User: The target is a DUF1902 domain-containing protein from Rathayibacter.

Target sequence: MTTRTLAAVAERDGRTWLVSIPELGTALRASTVSEVDTVARAAAAQLLDLPESEIELMTSVRVTPQAGPREPAVRRGAQRP

Starting nanobody, numbered sequentially along the chain: QVQLVESGGGLVQAGGSLRLSCAASGSTSNILQMGWYRQAPGKQRELVAAISSLGGITYGDFVKGRFTISRGNAKNTVYLQMNSLSVEDTAVYYCAASIEEGGGISKKYWGQGTQVTVSS

Every structure and outcome here is a computed prediction, with no measured affinity behind it.

What does S98D, in the binder's CDR3, do?

Model: Predicted affinity falls sharply. Binder S98 hydrogen-bonds to the backbone of target G25, whereas the D98 candidate cannot be placed reliably on the target. Aspartate replaces a hydroxyl that can donate a hydrogen bond with a charged group that normally cannot, which plausibly suits this stretch of backbone poorly. The starting nanobody remains the parent sequence, on which the next swap is made.

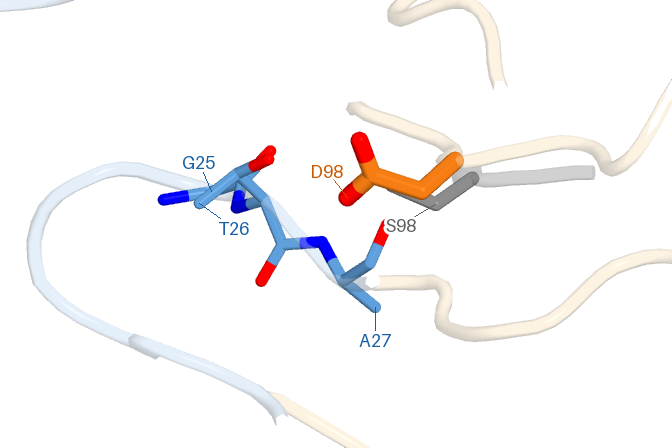
S98D beside target G25, T26 and A27, with the old side chain gray, the new one orange and target residues blue. Throughout, dashed lines are the polar contacts of just the one model drawn; only those that persist from model to model count as bonds in the text.

User: How about I57Y in CDR2?

Model: It ranks about level with the parent sequence and is not kept. Binder I57 only grazes target R62, while Y57 rests against target R76 and G77, and binder S98 gains contact with target T26. The added contacts bring no evident benefit.

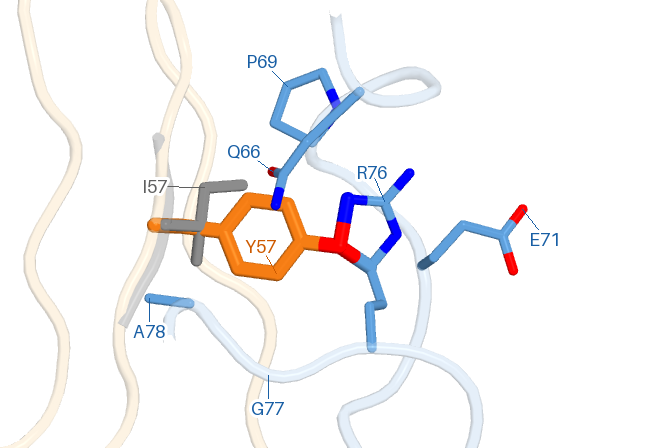
I57Y near target R76, G77 and A78, with the old binder laid onto the new pose.

User: What happens with S98Y?

Model: This candidate comes out behind in the prediction and is dropped. Where serine bonds to the target's G25 backbone, tyrosine leaves no dependable binding geometry. It still has a hydroxyl, but on a large ring that probably does not fit so close to the target's main chain.

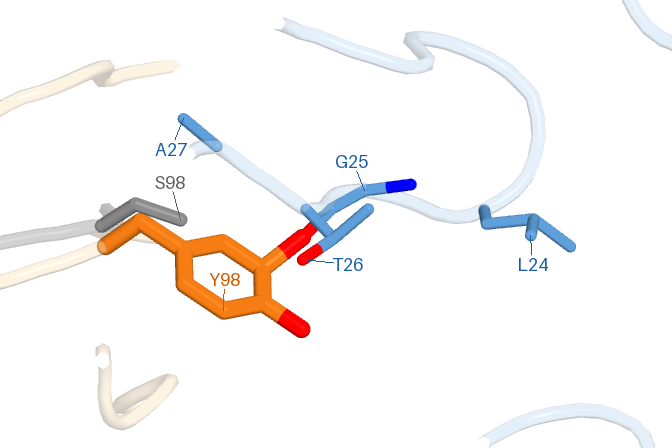
S98Y with target L24, G25, T26 and A27.

User: And S106G, further along CDR3?

Model: Predicted affinity rises, and this candidate becomes the parent sequence. Binder S106 hydrogen-bonds to the backbone of target A27, and G106 engages the same residue backbone to backbone. Since A27 lies in a strand, removing the side chain may help the loop settle along it. Elsewhere, binder S98 gains contact with target T26 but loses its bond to G25, binder I105 meets target A43, and binder E100 stops packing against target R29.

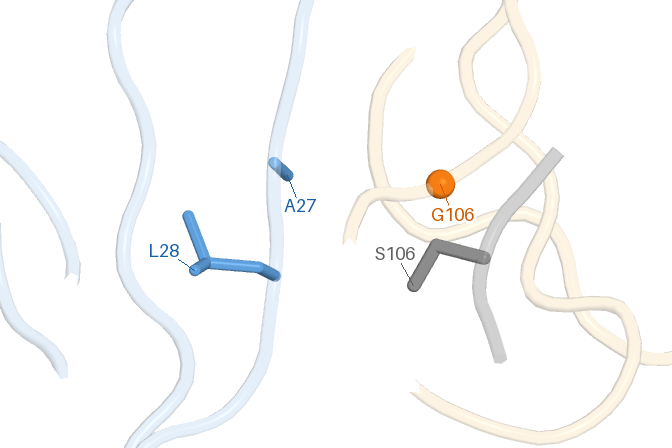
S106G alongside target A27 and L28.

User: What does G56P in CDR2 do?

Model: It scores below the parent sequence, so glycine stays. The backbone of binder G56 hydrogen-bonds to target E11, while P56 merely lies against that residue. Proline has no amide hydrogen to donate and restricts the loop's shape, and either could explain the loss.

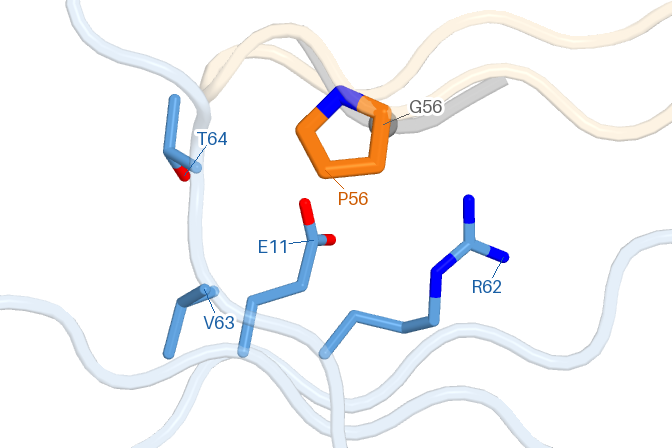
G56P with target E11, R62, V63 and T64.

User: How does G104F in CDR3 fare?

Model: Predicted affinity is essentially unchanged, and the swap is set aside. Binder G104 has only faint contact with target L28, whereas F104 nestles against target L28, V39, A42 and A43. An aromatic ring is a reasonable chemical match for that nonpolar patch, so the contacts do not explain the lack of gain.

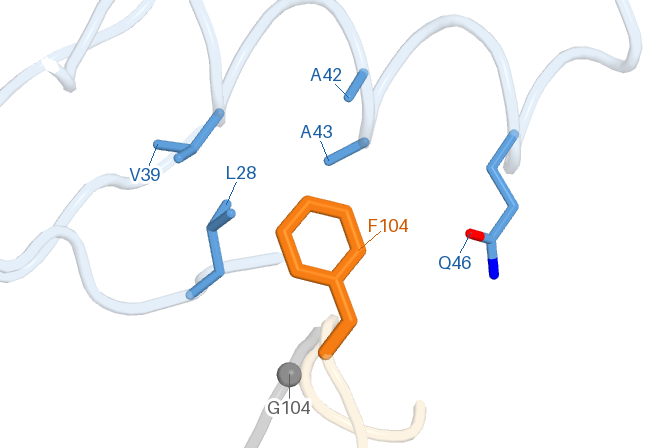
G104F among target L28, V39, A42, A43 and Q46.

User: What about Q33S in CDR1?

Model: The prediction is roughly a tie, leaving the parent sequence as it is. Binder Q33 hydrogen-bonds to target S20, and the shorter S33 just brushes target T26 and A27. That bond seems to contribute little on balance, perhaps because water can satisfy the same polar groups.

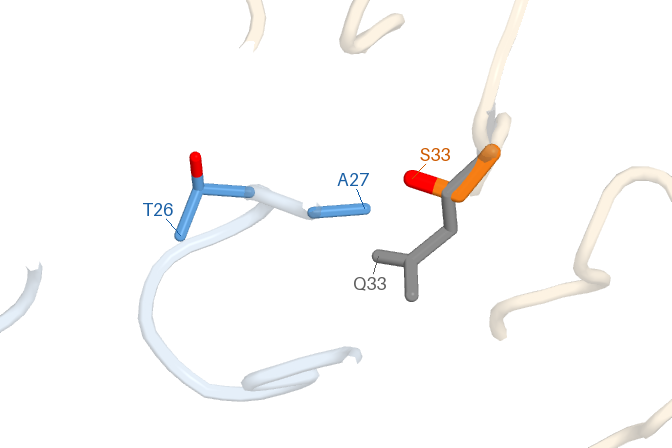
Q33S near target T26 and A27, with the old binder superimposed on the new pose.

User: And S52K in CDR2?

Model: This candidate is expected to be a much weaker binder and is discarded. Binder S52 hydrogen-bonds to target E11, but with K52 no trustworthy model of the complex emerges. Lysine might look like a natural partner for glutamate, yet it is probably too long for a spot where serine already reaches.

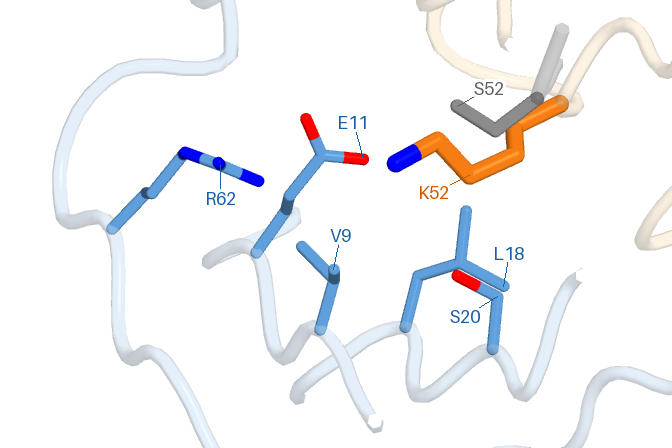
S52K with target V9, E11, L18, S20 and R62.

User: What does A50K, also in CDR2, do?

Model: It ranks lower, so alanine is retained. Binder A50 makes slight contact with target P22. With K50 the nanobody sits differently on the target, and the lysine only skims target L47. A long, charged side chain may be hard to accommodate in the original arrangement.

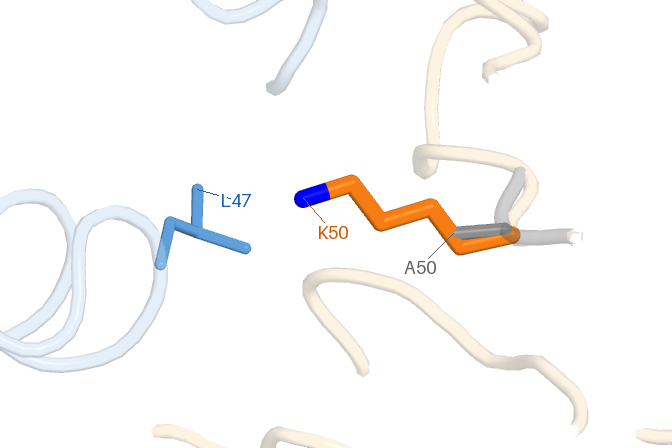
A50K and target L47, with the old binder overlaid on the new pose.

User: How does S98T compare?

Model: It scores about the same as the parent sequence, which keeps serine. In that sequence, binder S98 lies against target T26 and hydrogen-bonds to the A27 backbone. T98 contacts both and bonds to the target's G25 backbone instead. Taken with aspartate and tyrosine, this suggests that the position suits a small, neutral side chain with a hydroxyl.

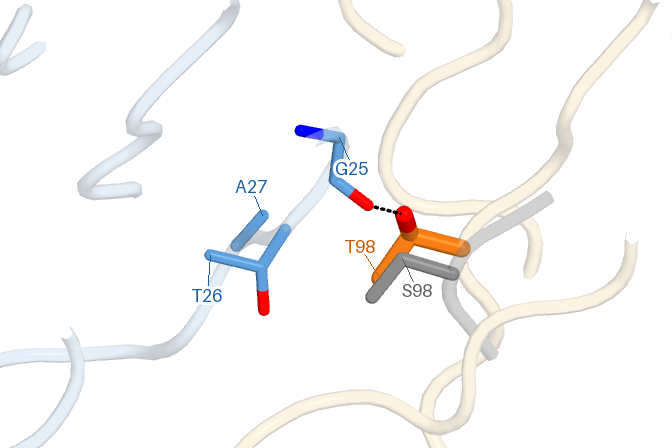
S98T next to target G25, T26 and A27.

User: What happens with G56L?

Model: Predicted affinity holds about steady, and the swap is not carried forward. The glycine's backbone bond to target E11 gives way to leucine packing against target V9 and E11, and binder E100 regains its packing with target R29. There is evidently room for a side chain here, and the new contacts may offset the lost bond.

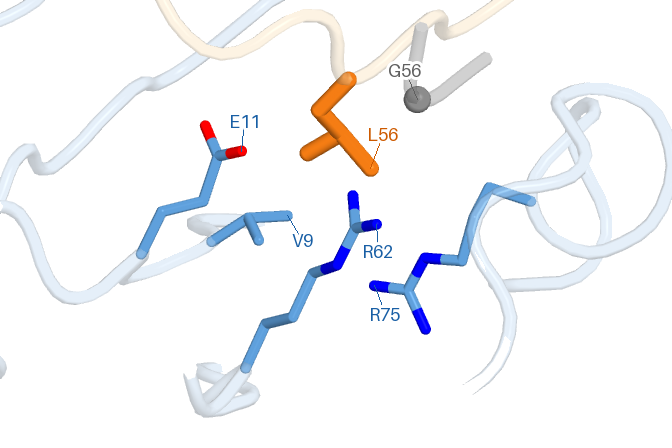
G56L with target V9, E11, R62 and R75.

User: And T58I in CDR2?

Model: This one comes out behind in the prediction, so threonine stays. Binder T58 rests on target P22, and I58 keeps that contact while also reaching target V9. The contacts alone do not account for the decline, though the extra bulk or the missing hydroxyl could matter.

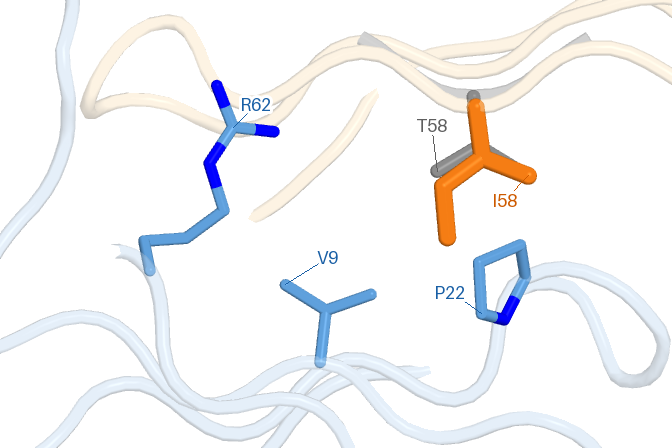
T58I beside target V9, P22 and R62.

User: What about L54W in the same loop?

Model: It ranks far below the parent sequence and is dropped. Binder L54 fits against target E11, D13 and L18, while the tryptophan candidate has no reliably predicted placement. Leucine can cover target L18 and the carbon portions of the acidic side chains, and a broad, rigid indole is probably too large to do the same.

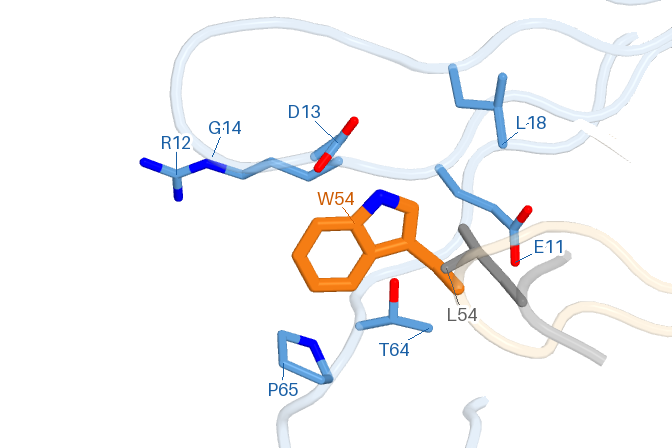
L54W with target E11, R12, D13, G14 and L18.

User: How does the neighbouring swap G55P fare?

Model: Predicted affinity falls, and the parent sequence is unchanged. Both G55 and P55 in the binder make only marginal contact with target E11, so the contacts offer no explanation. The loop may need backbone angles that glycine allows and proline does not.

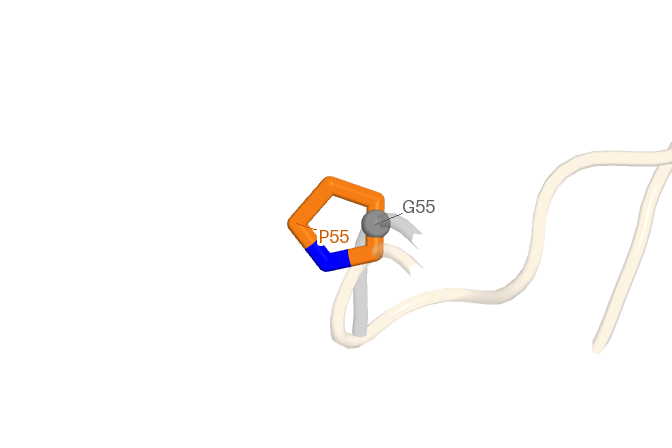
G55P, with no target residue near enough to be drawn.

User: What does G56H do?

Model: This candidate is expected to be a stronger binder, and it becomes the parent sequence, carrying S106G with it. In place of glycine's backbone bond to target E11, H56 lies against target V9, E11 and R62 and hydrogen-bonds to R62. Binder E100 also recovers its packing with target R29. The leucine candidate has the V9, E11 and R29 contacts without any gain, which points to the polar ring's engagement of R62 as the likely difference.

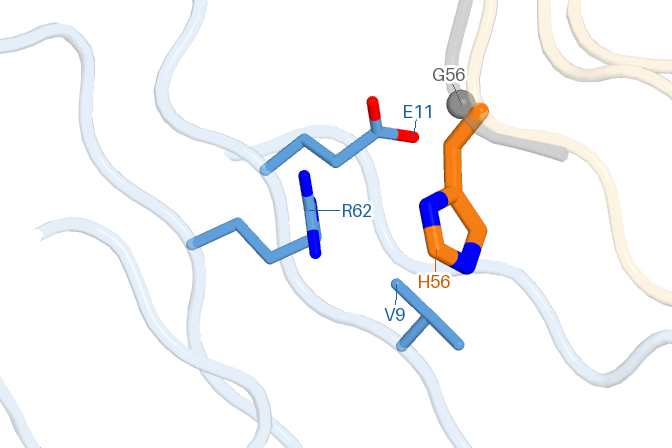
G56H among target V9, E11 and R62.

User: And K108L in CDR3?

Model: It scores above the parent sequence and is carried forward with S106G and G56H. Binder K108 hydrogen-bonds to the backbone of target L24 and contacts target G25. L108 gives up the bond, keeps G25 and reaches target L47, a nonpolar helix residue that probably suits leucine better than lysine. Binder G104 also gains a main-chain hydrogen bond with the backbone of target R29, which may contribute. Meanwhile, packing is lost between binder E100 and target R29, and between binder I105 and target A43.

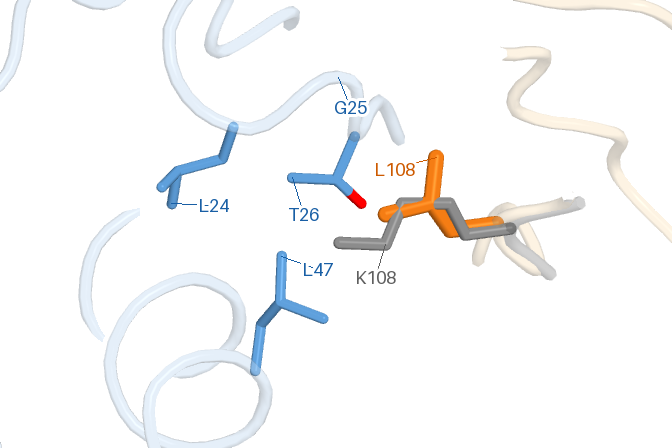
K108L with target L24, G25, T26 and L47.

User: How does Q33T compare?

Model: The two sequences rank about equally, so glutamine stays. In the current parent sequence, binder Q33 hydrogen-bonds to the backbone of target T26, whereas T33 leans on target A27. Binder I105 regains contact with target A43, and binder G104 loses its backbone bond to target R29. As with serine, the position appears to tolerate a shorter polar residue.

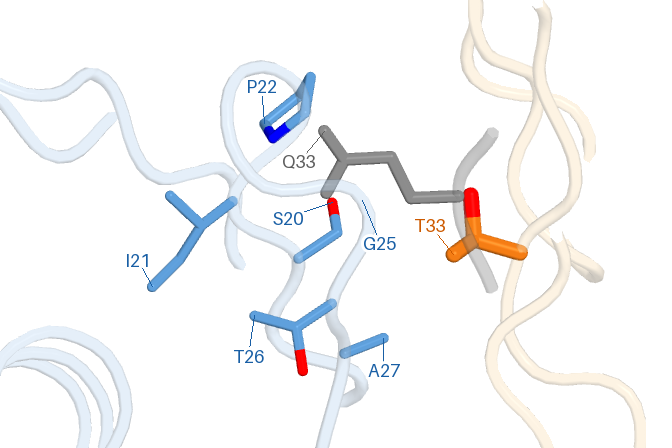
Q33T near target S20, P22, G25, T26 and A27.

User: What happens with S52T?

Model: Predicted affinity hardly moves, and the swap is not adopted. Binder T52 hydrogen-bonds to target E11 as serine does, and binder Q33 picks up a bond to target S20. Set against the lysine result, this suggests that a short side chain with a hydroxyl is what fits here.

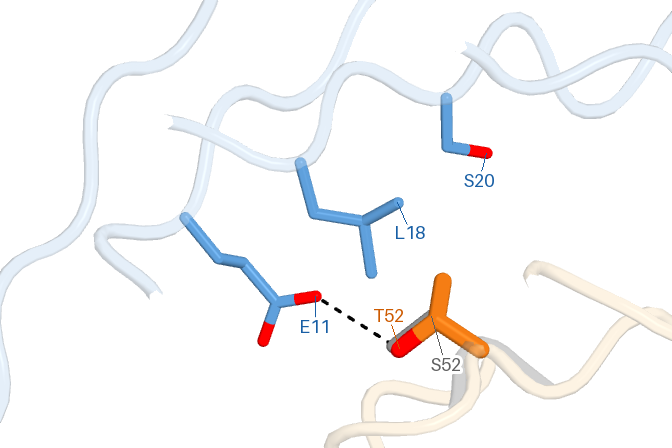
S52T beside target E11, L18 and S20.

User: Which candidate ranks highest overall?

Model: The one combining S106G, G56H and K108L. It comes out far ahead of the starting nanobody in the prediction, and its interface is modelled with confidence.

Its sequence is: QVQLVESGGGLVQAGGSLRLSCAASGSTSNILQMGWYRQAPGKQRELVAAISSLGHITYGDFVKGRFTISRGNAKNTVYLQMNSLSVEDTAVYYCAASIEEGGGIGKLYWGQGTQVTVSS

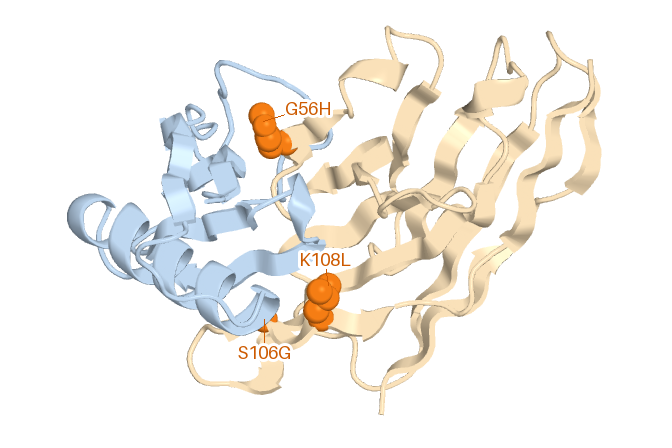
The whole final complex, with the target pale blue, the binder pale orange and the side chains that differ from the start as orange spheres.

User: So what does this target want from a binder?

Model: The predictions favor a CDR3 that lies close along the target strand from G25 to R29. Binder G104 and G106 bond backbone to backbone with target R29 and A27, and binder E100 forms a salt bridge with R29. Glycine is preferred to serine at binder position 106, serine or threonine suits 98, and leucine is preferred to lysine at 108, facing target G25 and L47.

In CDR2, they favor serine or threonine at 52 to bond with target E11, leucine at 54 against target L18, histidine at 56 to reach target R62, and threonine at 58 over target P22. Binder L32 covers target L18, A27 and L28, while the binder's framework residues Y37 and L47 meet the region around target P22, although no swap tests these positions.

The predictions most strongly disfavor aspartate at binder position 98, lysine at 52 and tryptophan at 54. They also count against tyrosine at 98, lysine at 50, isoleucine at 58 and proline at 55 or 56. Smaller polar residues at 33 and aromatic rings at 57 or 104 make little difference, so extra contact alone is no reason to expect a stronger binder.